Side-chain replacements in a nanobody designed against an actinomycete regulator

The target is a putative transcriptional regulator from Actinomycetes, or possibly one domain of it. The site combines helical surfaces with neighboring loops and offers polar, charged and aromatic groups.

Target sequence: MVKPTRVTNSIRALRYTRDEMTQAELAKRIGVTRQTVIAIEQGRYSPSLELAFQIAHVLGVPLDDVFQYPGEEK

Starting nanobody (VHH) sequence: QLQLVESGGGLVQAGGSLRLSCTASGSIGDAGWFRQGPGKEREFVAYILGPTGSRYYADSVKGRFTISRDNAKNTLYLQMNSLKSEDTAVYYCAADSWDDGYQNEVWGKGTRVTVSS

Predicted complex (target, then binder):
């Protein structure tokens, strides 16, 4: 099992705001599999920097609304 | 496991207002409201992002509904003003929770809102 990331994301929430876009449709737009989108949403896979910007672009929001890093020292 | 309980639904005259509450049994991340009207599919109403506080609304409710939250009480609110008959629906609260480093989505059972002419 891949170690979970500390980066949180709001992709599921933002897909709702984007005409309730499905995971499959997001995957198609950014050139990955649906399983990759699922893994990113669940925190099991960290996208490359370029893929993270592509996700923000497709969702039409700032990157900081899509991905966040906790402010704790942990 | 996280539980969500909606309250505040009821019967209201067109043009009136209601405030819905959603109380969580623990900390919640991104959270929002959905609704399902008679004979319709469930639709997005409003969302508030946990980390940034950014608020998003469906076009049909912009300017009339306001989402907010009280993190100290683990409670999400939906203020509904200028209600229309089209707003008649069962309203559901949904929230993301992070459990053991994994994100899970949790839903409430819903609260009914009826807007009469």
């Amino acid at each position: 099992m891949v170690k979970p990331t500390r980066v949180t994301n709001s992709i599921r929430a933002l897909r709702y705001t984007r005409d309730e876009m499905t995971q499959a449709e997001l995957a198609k737009r950014i050139g990955v599999t649906r399983q990759t989108v699922i893994a990113i949403e669940q925190g099991r896979y960290s996208p490359s920097l370029e893929l993270a910007f592509q996700i923000a672009h497709v969702l039409g929001v700032p990157l900081d609304d899509v991905f966040q890093y906790p402010g704790e020292e942990k | 496991q996280l539980q969500l309980v909606e309250s505040g639904g009821g019967l209201v005259q067109a043009g009136g207002s209601l405030r819905l509450s959603c109380t969580a049994s623990g900390s919640i991340g991104d959270a929002g409201w959905f609704r399902q009207g008679p004979g319709k599919e469930r639709e997005f109403v409003a969302y508030i992002l946990g980390p940034t506080g950014s608020r998003y609304y469906a076009d049909s409710v912009k300017g009339r509904f306001t989402i907010s939250r009280d993190n100290a009480k683990n409670t999400l609110y939906l203020q509904m003003n200028s209600l229309k008959s089209e707003d008649t629906a069962v309203y559901y609260c949904a929230a993301d929770s992070w459990d053991d480093g994994y994100q899970n989505e949790v839903w409430g059972k819903g609260t009914r809102v009826t807007v009469s002419s």

Structures and effects on binding alike are computed, and are best read as plausible estimates rather than measurements. Numbering is sequential along each chain, not by an antibody scheme. Each step modifies the current lead, which at first is the starting design.

Step 1 changes binder Arg55, which has no persistent target contact, to Thr. Binding is predicted to be preserved, and the replacement is not kept. Threonine also stays off the target, which probably explains why losing the charge matters little.

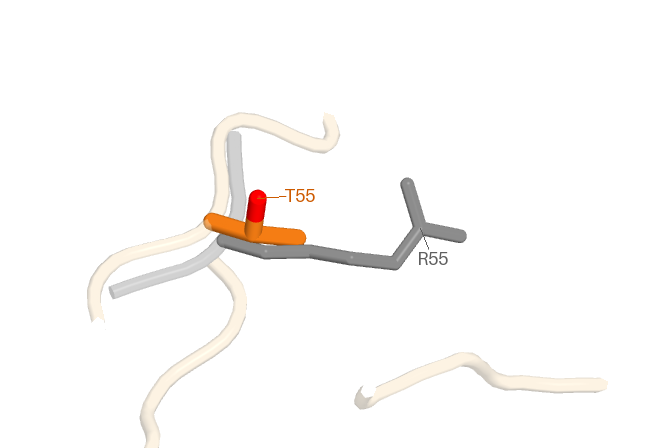
Arg55 to Thr, with the old side chain gray and the new one orange; target residues, blue in close-ups, are too distant to appear here. Throughout, dashed lines are the polar contacts of just the one model drawn; the description keeps to bonds found in a majority of the models.

Step 2 changes binder Tyr102, which rests against target Pro4 and Arg44, to Ile. Predicted binding is flat, and the lead stands. Isoleucine only grazes target Gln42 and Arg44, suggesting that the ring's packing contributes little.

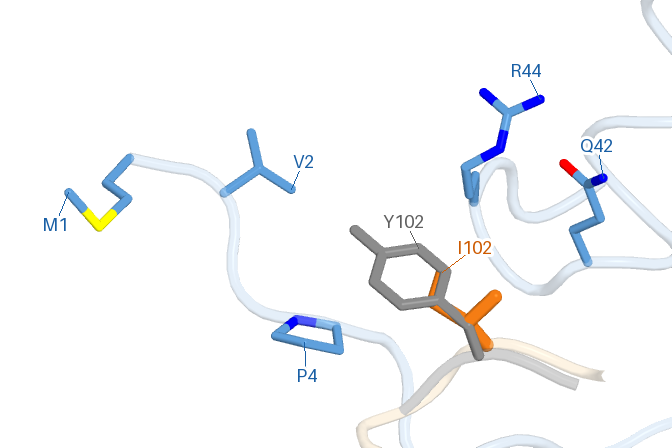
Tyr102 to Ile, with target Pro4, Gln42 and Arg44.

Step 3 changes the same Tyr102 to Phe, removing just the hydroxyl. If this replacement were made, binding would probably be about the same, so tyrosine stays. Phenylalanine still lies against target Arg44, and the hydroxyl appears dispensable.

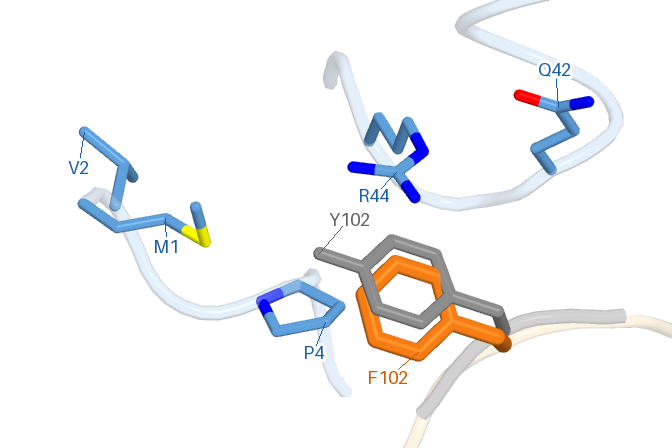
Tyr102 to Phe, with target Pro4, Gln42 and Arg44.

Step 4 changes binder Gly50 to Ser and Pro51 to Ser. The glycine has no lasting contact, while the proline touches target Gln68. Modelled binding seems stronger than for the current lead, and both replacements are carried forward. Ser50 brushes target Glu72, and Ser51 keeps the Gln68 contact. Elsewhere, binder Gln103 gains packing against target Thr8 and a hydrogen bond to Asn9, while binder Leu49, Thr52 and Ser54 release target Asp65. The loop may settle differently without its glycine and proline, but neither replacement can be credited alone.

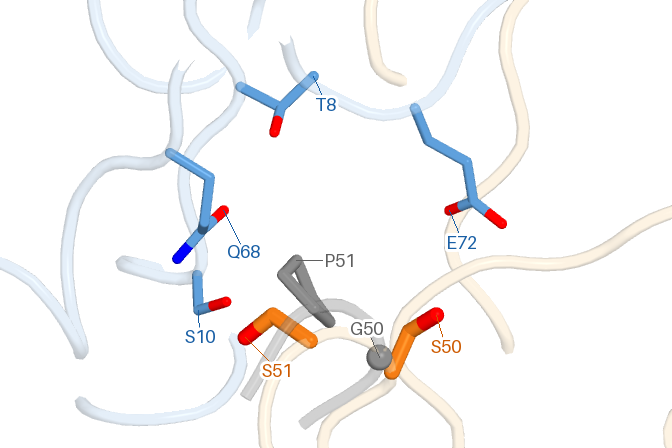
Gly50 to Ser and Pro51 to Ser, with target Thr8, Ser10, Gln68 and Glu72.

Step 5 changes binder Gly101, in light contact with target Pro4, to Ile. This binder is predicted to engage the target less tightly than the current lead and is dropped. Isoleucine finds no stable partner, binder Tyr102 leaves target Pro4, and binder Gln103 loses a hydrogen bond to target Asn9. A branched residue may disturb a loop shape that glycine allows.

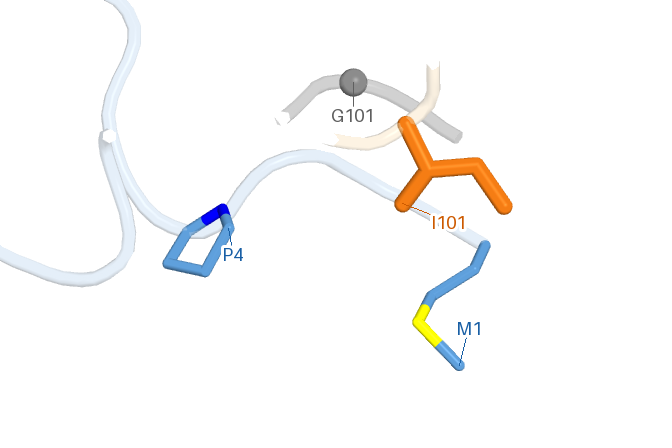
Gly101 to Ile, with target Met1 and Pro4.

Step 6 changes binder Gly29, which makes no regular target contact, to Arg. The result is a weaker predicted binder, and glycine stays. Arginine hydrogen bonds to target Thr8, and binder Leu49 and Tyr56 gain contacts around target Asp65. However, binder Gln103 loses contacts with target Thr8, Asn9 and Gln42, so the new bond may come at the cost of a more useful network.

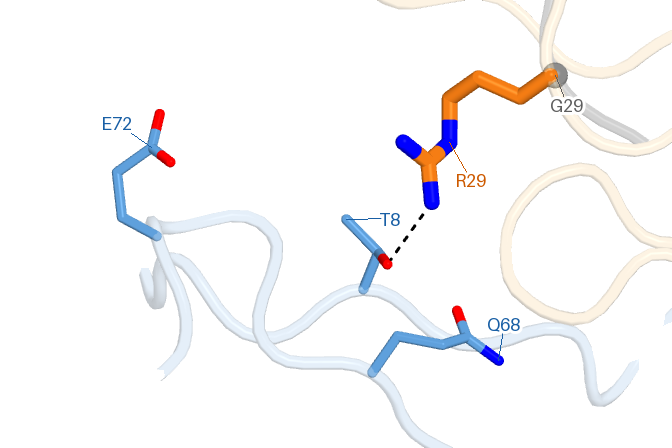
Gly29 to Arg, with target Thr8, Gln68 and Glu72.

Step 7 changes binder Trp98, which in the current lead skims target Thr8, Glu72 and Lys74, to Leu. Binding is predicted to improve, and this variant becomes the lead. Leucine has no persistent target contact, so the contacts do not explain the gain; a smaller hydrophobic group may simply be easier to accommodate.

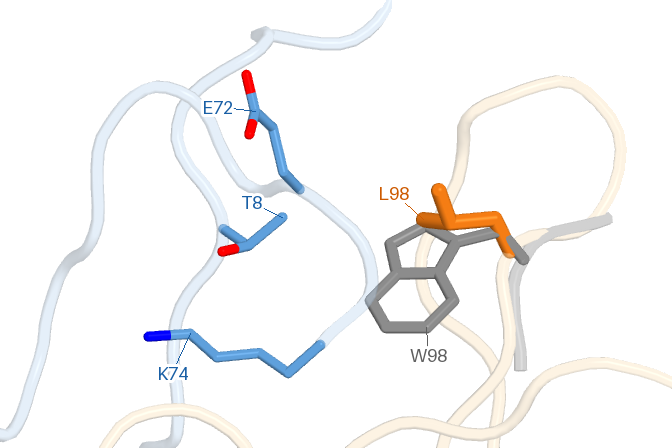
Trp98 to Leu, with target Thr8, Glu72 and Lys74.

Step 8 changes binder Ser50, now without a lasting target contact, to Phe. Computed binding goes down, and serine is retained. The ring finds no steady partner, although binder Leu49 gains packing against target Ser10. The contacts give no clear cause, but the bulk may fit this loop poorly.

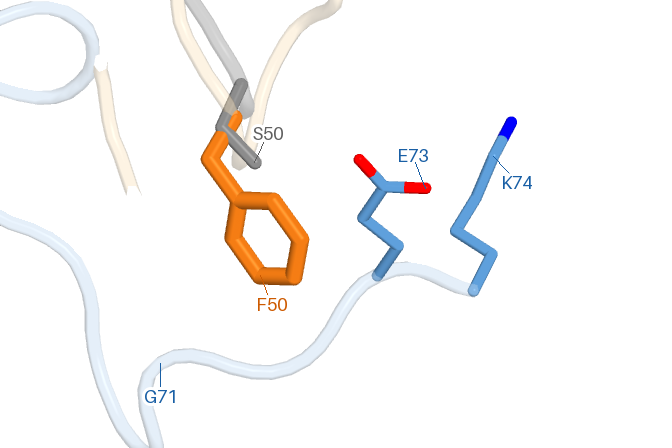
Ser50 to Phe, with target Gly71, Glu73 and Lys74.

Step 9 changes binder Ser51, which sits against target Gln68, to Trp. With this replacement, binding would be expected to suffer, so the lead is unchanged. Tryptophan covers target Gln68 and Pro70, and binder Glu105 gains packing against target Tyr16. These added contacts do not account for the loss, which may reflect the cost of fitting a large ring.

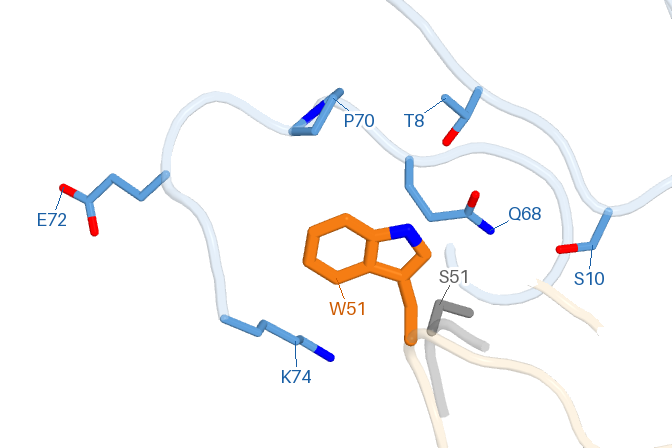
Ser51 to Trp, with target Gln68, Pro70 and nearby residues.

Step 10 changes binder Gln103 to Tyr and Glu105 to Thr. Gln103 lies against target Thr8 and Gln42, and hydrogen bonds to the side chain and backbone of Asn9 and the backbone of Gln42. Glu105 forms a salt bridge with target Arg12 and a hydrogen bond with Tyr16. Predicted binding strength is lower than for the current lead, and neither replacement is kept. Tyr103 touches Gln42 and bonds to Arg12 through its own backbone, but loses Asn9. Thr105 keeps the Tyr16 bond without the salt bridge. Binder Phe44 also releases target Glu20, while contacts to target Asp65 return. The lost polar pairings are a plausible cause, though this step cannot apportion the effect.

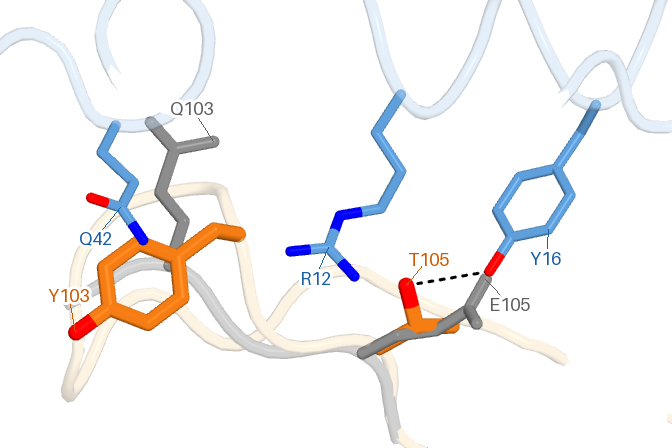
Gln103 to Tyr and Glu105 to Thr, with the old binder laid onto the new pose beside target Arg12, Tyr16 and Gln42.

Step 11 changes binder Ser97, which has no stable target contact, to Tyr. The variant is modelled as engaging the target more tightly and becomes the lead. Tyrosine also stays clear of the target, leaving the gain unexplained by contacts. It might help support the binder's own loop.

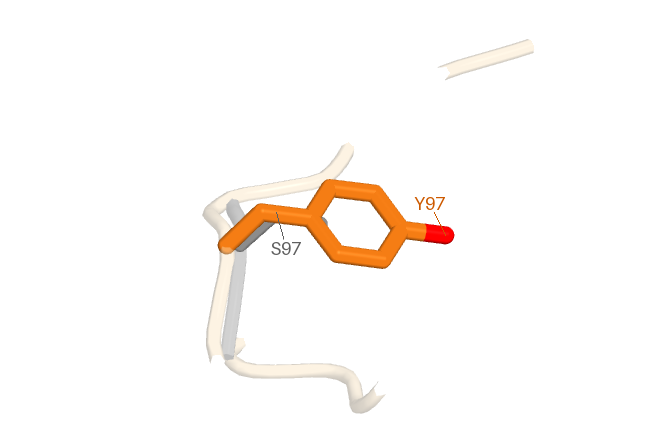
Ser97 to Tyr, with no target residue near enough to be drawn.

Step 12 changes binder Leu98, now just touching target Glu72, to Asp. This gives a weaker predicted binder, and leucine stays. Aspartate makes no lasting contact. Its charge may be unwelcome near Glu72, or the loop may prefer a medium-sized hydrophobic residue.

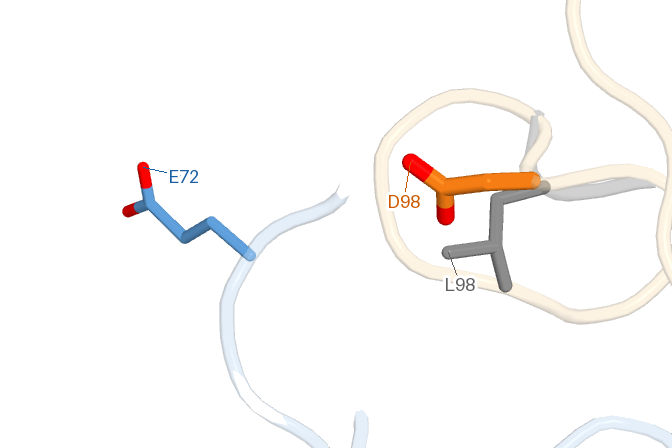
Leu98 to Asp, with target Glu72.

Step 13 changes binder Gln103, the partner of target Thr8, Asn9 and Gln42, to Leu. Binding is predicted to be impaired, and the replacement is discarded. Leucine leans on target Arg12 and keeps a backbone bond to Gln42, but the Asn9 bonds disappear, as does the salt bridge from binder Glu105 to Arg12. Gains around target Ser10 and Asp65 apparently do not compensate. Together with step 10, this suggests that the glutamine amide suits the polar groups of Asn9.

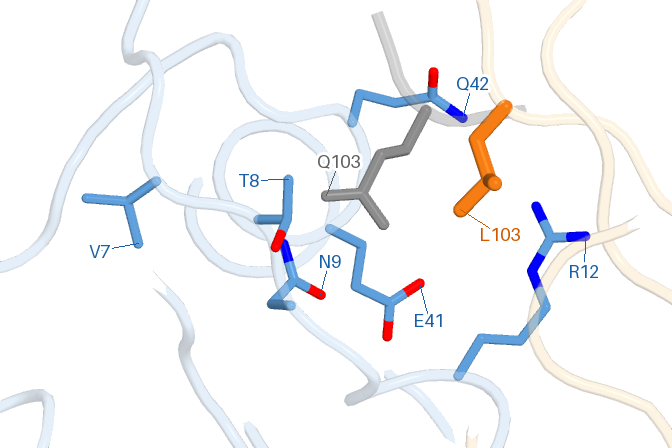
Gln103 to Leu, with target Thr8, Asn9, Arg12 and Gln42.

Step 14 changes binder Tyr102, still against target Pro4 and Arg44, to Phe in the current lead. Computed binding is level, and tyrosine remains. Phenylalanine keeps both contacts and also reaches target Val2 and Lys3. Neither the hydroxyl nor extra packing at the target's N terminus seems to matter much.

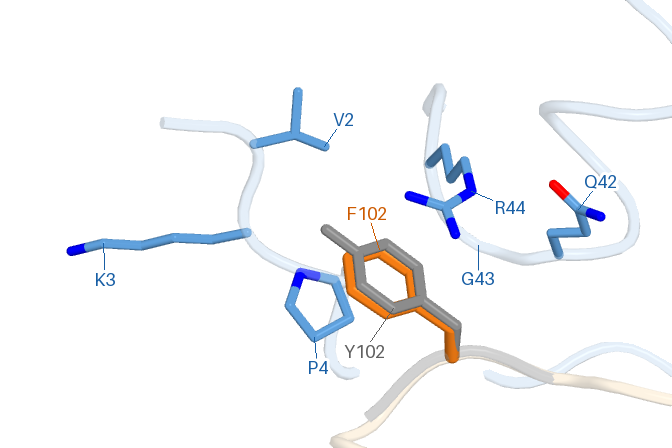
Tyr102 to Phe, with target Val2, Lys3, Pro4 and Arg44.

Step 15 changes binder Asp30, which hydrogen bonds to target Ser10 and touches Ala13, to His. Were this replacement made, binding would be expected to fall sharply, and aspartate is kept. Histidine bonds to target Ser10 and the Asn9 backbone, and its packing moves from Ala13 to Ser10. The contacts alone do not explain so large a loss. A compact carboxylate may suit this spot near the start of a target helix, where negative charge is often favorable.

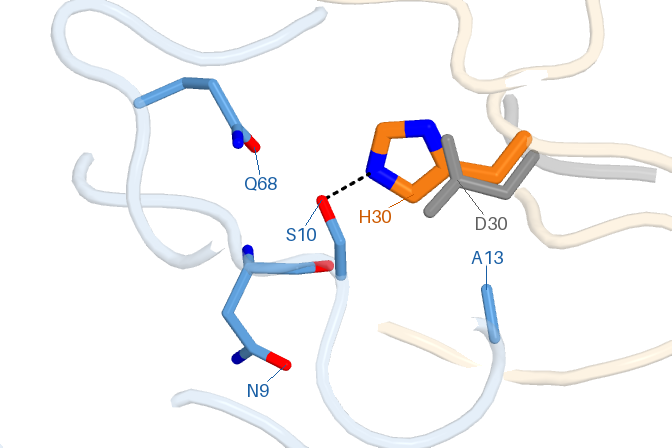
Asp30 to His, with target Asn9, Ser10 and Ala13.

Step 16 changes binder Glu105, paired with target Arg12 and Tyr16, to Tyr. Modelled binding seems weaker than for the current lead, which is retained. The ring lies against both residues but forms neither the salt bridge nor the hydrogen bond. As threonine also lost the salt bridge in step 10, charge pairing with Arg12 is probably what this position supplies.

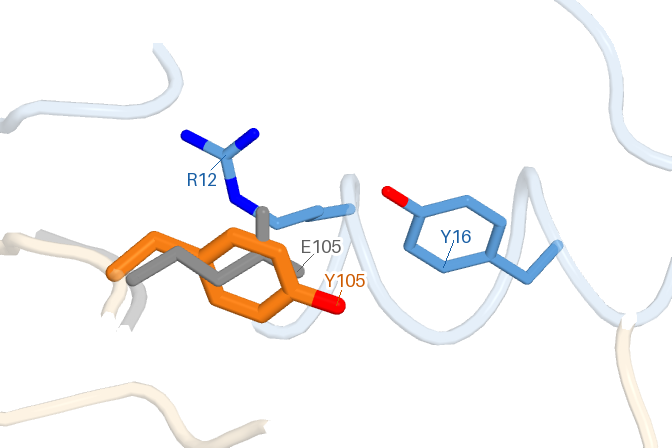
Glu105 to Tyr, with target Arg12 and Tyr16.

The best design overall carries Gly50 to Ser, Pro51 to Ser, Ser97 to Tyr and Trp98 to Leu. It is predicted to bind far better than the starting design, with moderate confidence in the modelled interface.

Final sequence: QLQLVESGGGLVQAGGSLRLSCTASGSIGDAGWFRQGPGKEREFVAYILSSTGSRYYADSVKGRFTISRDNAKNTLYLQMNSLKSEDTAVYYCAADYLDDGYQNEVWGKGTRVTVSS

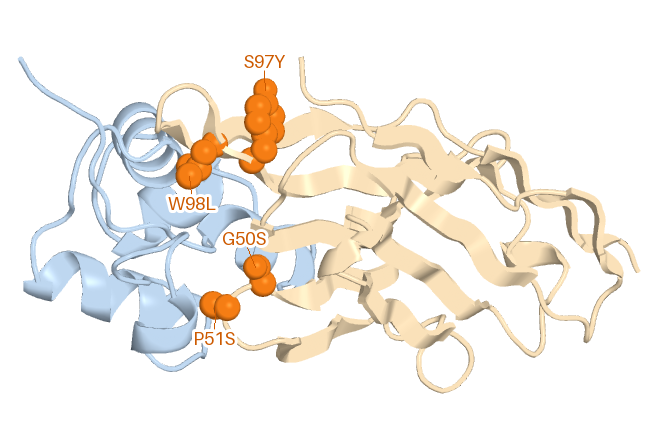
The final complex, with the target pale blue, the binder pale orange and the side chains that differ from the start as orange spheres.

The predictions favor a binder that meets target Thr8 through Tyr16 with specific polar groups: a small acid at position 30 for Ser10, a glutamine amide at 103 for Asn9, and an acid at 105 for Arg12 and Tyr16. Binder Asp96 also pairs with Arg12, and the binder aromatics Phe34, Phe44, Tyr47 and Tyr56 cover target Ala13, Tyr16 and Thr17, although these binder positions were not varied. At the margins, the predictions favor the serine pair at binder positions 50 and 51, tyrosine at 97 and leucine at 98, while 55 and 102 tolerate the replacements tried. They disfavor histidine at 30 most strongly, and also arginine at 29, large rings at 50 or 51, an acid at 98, isoleucine at 101, and trading the polar bonds at 103 or 105 for packing alone.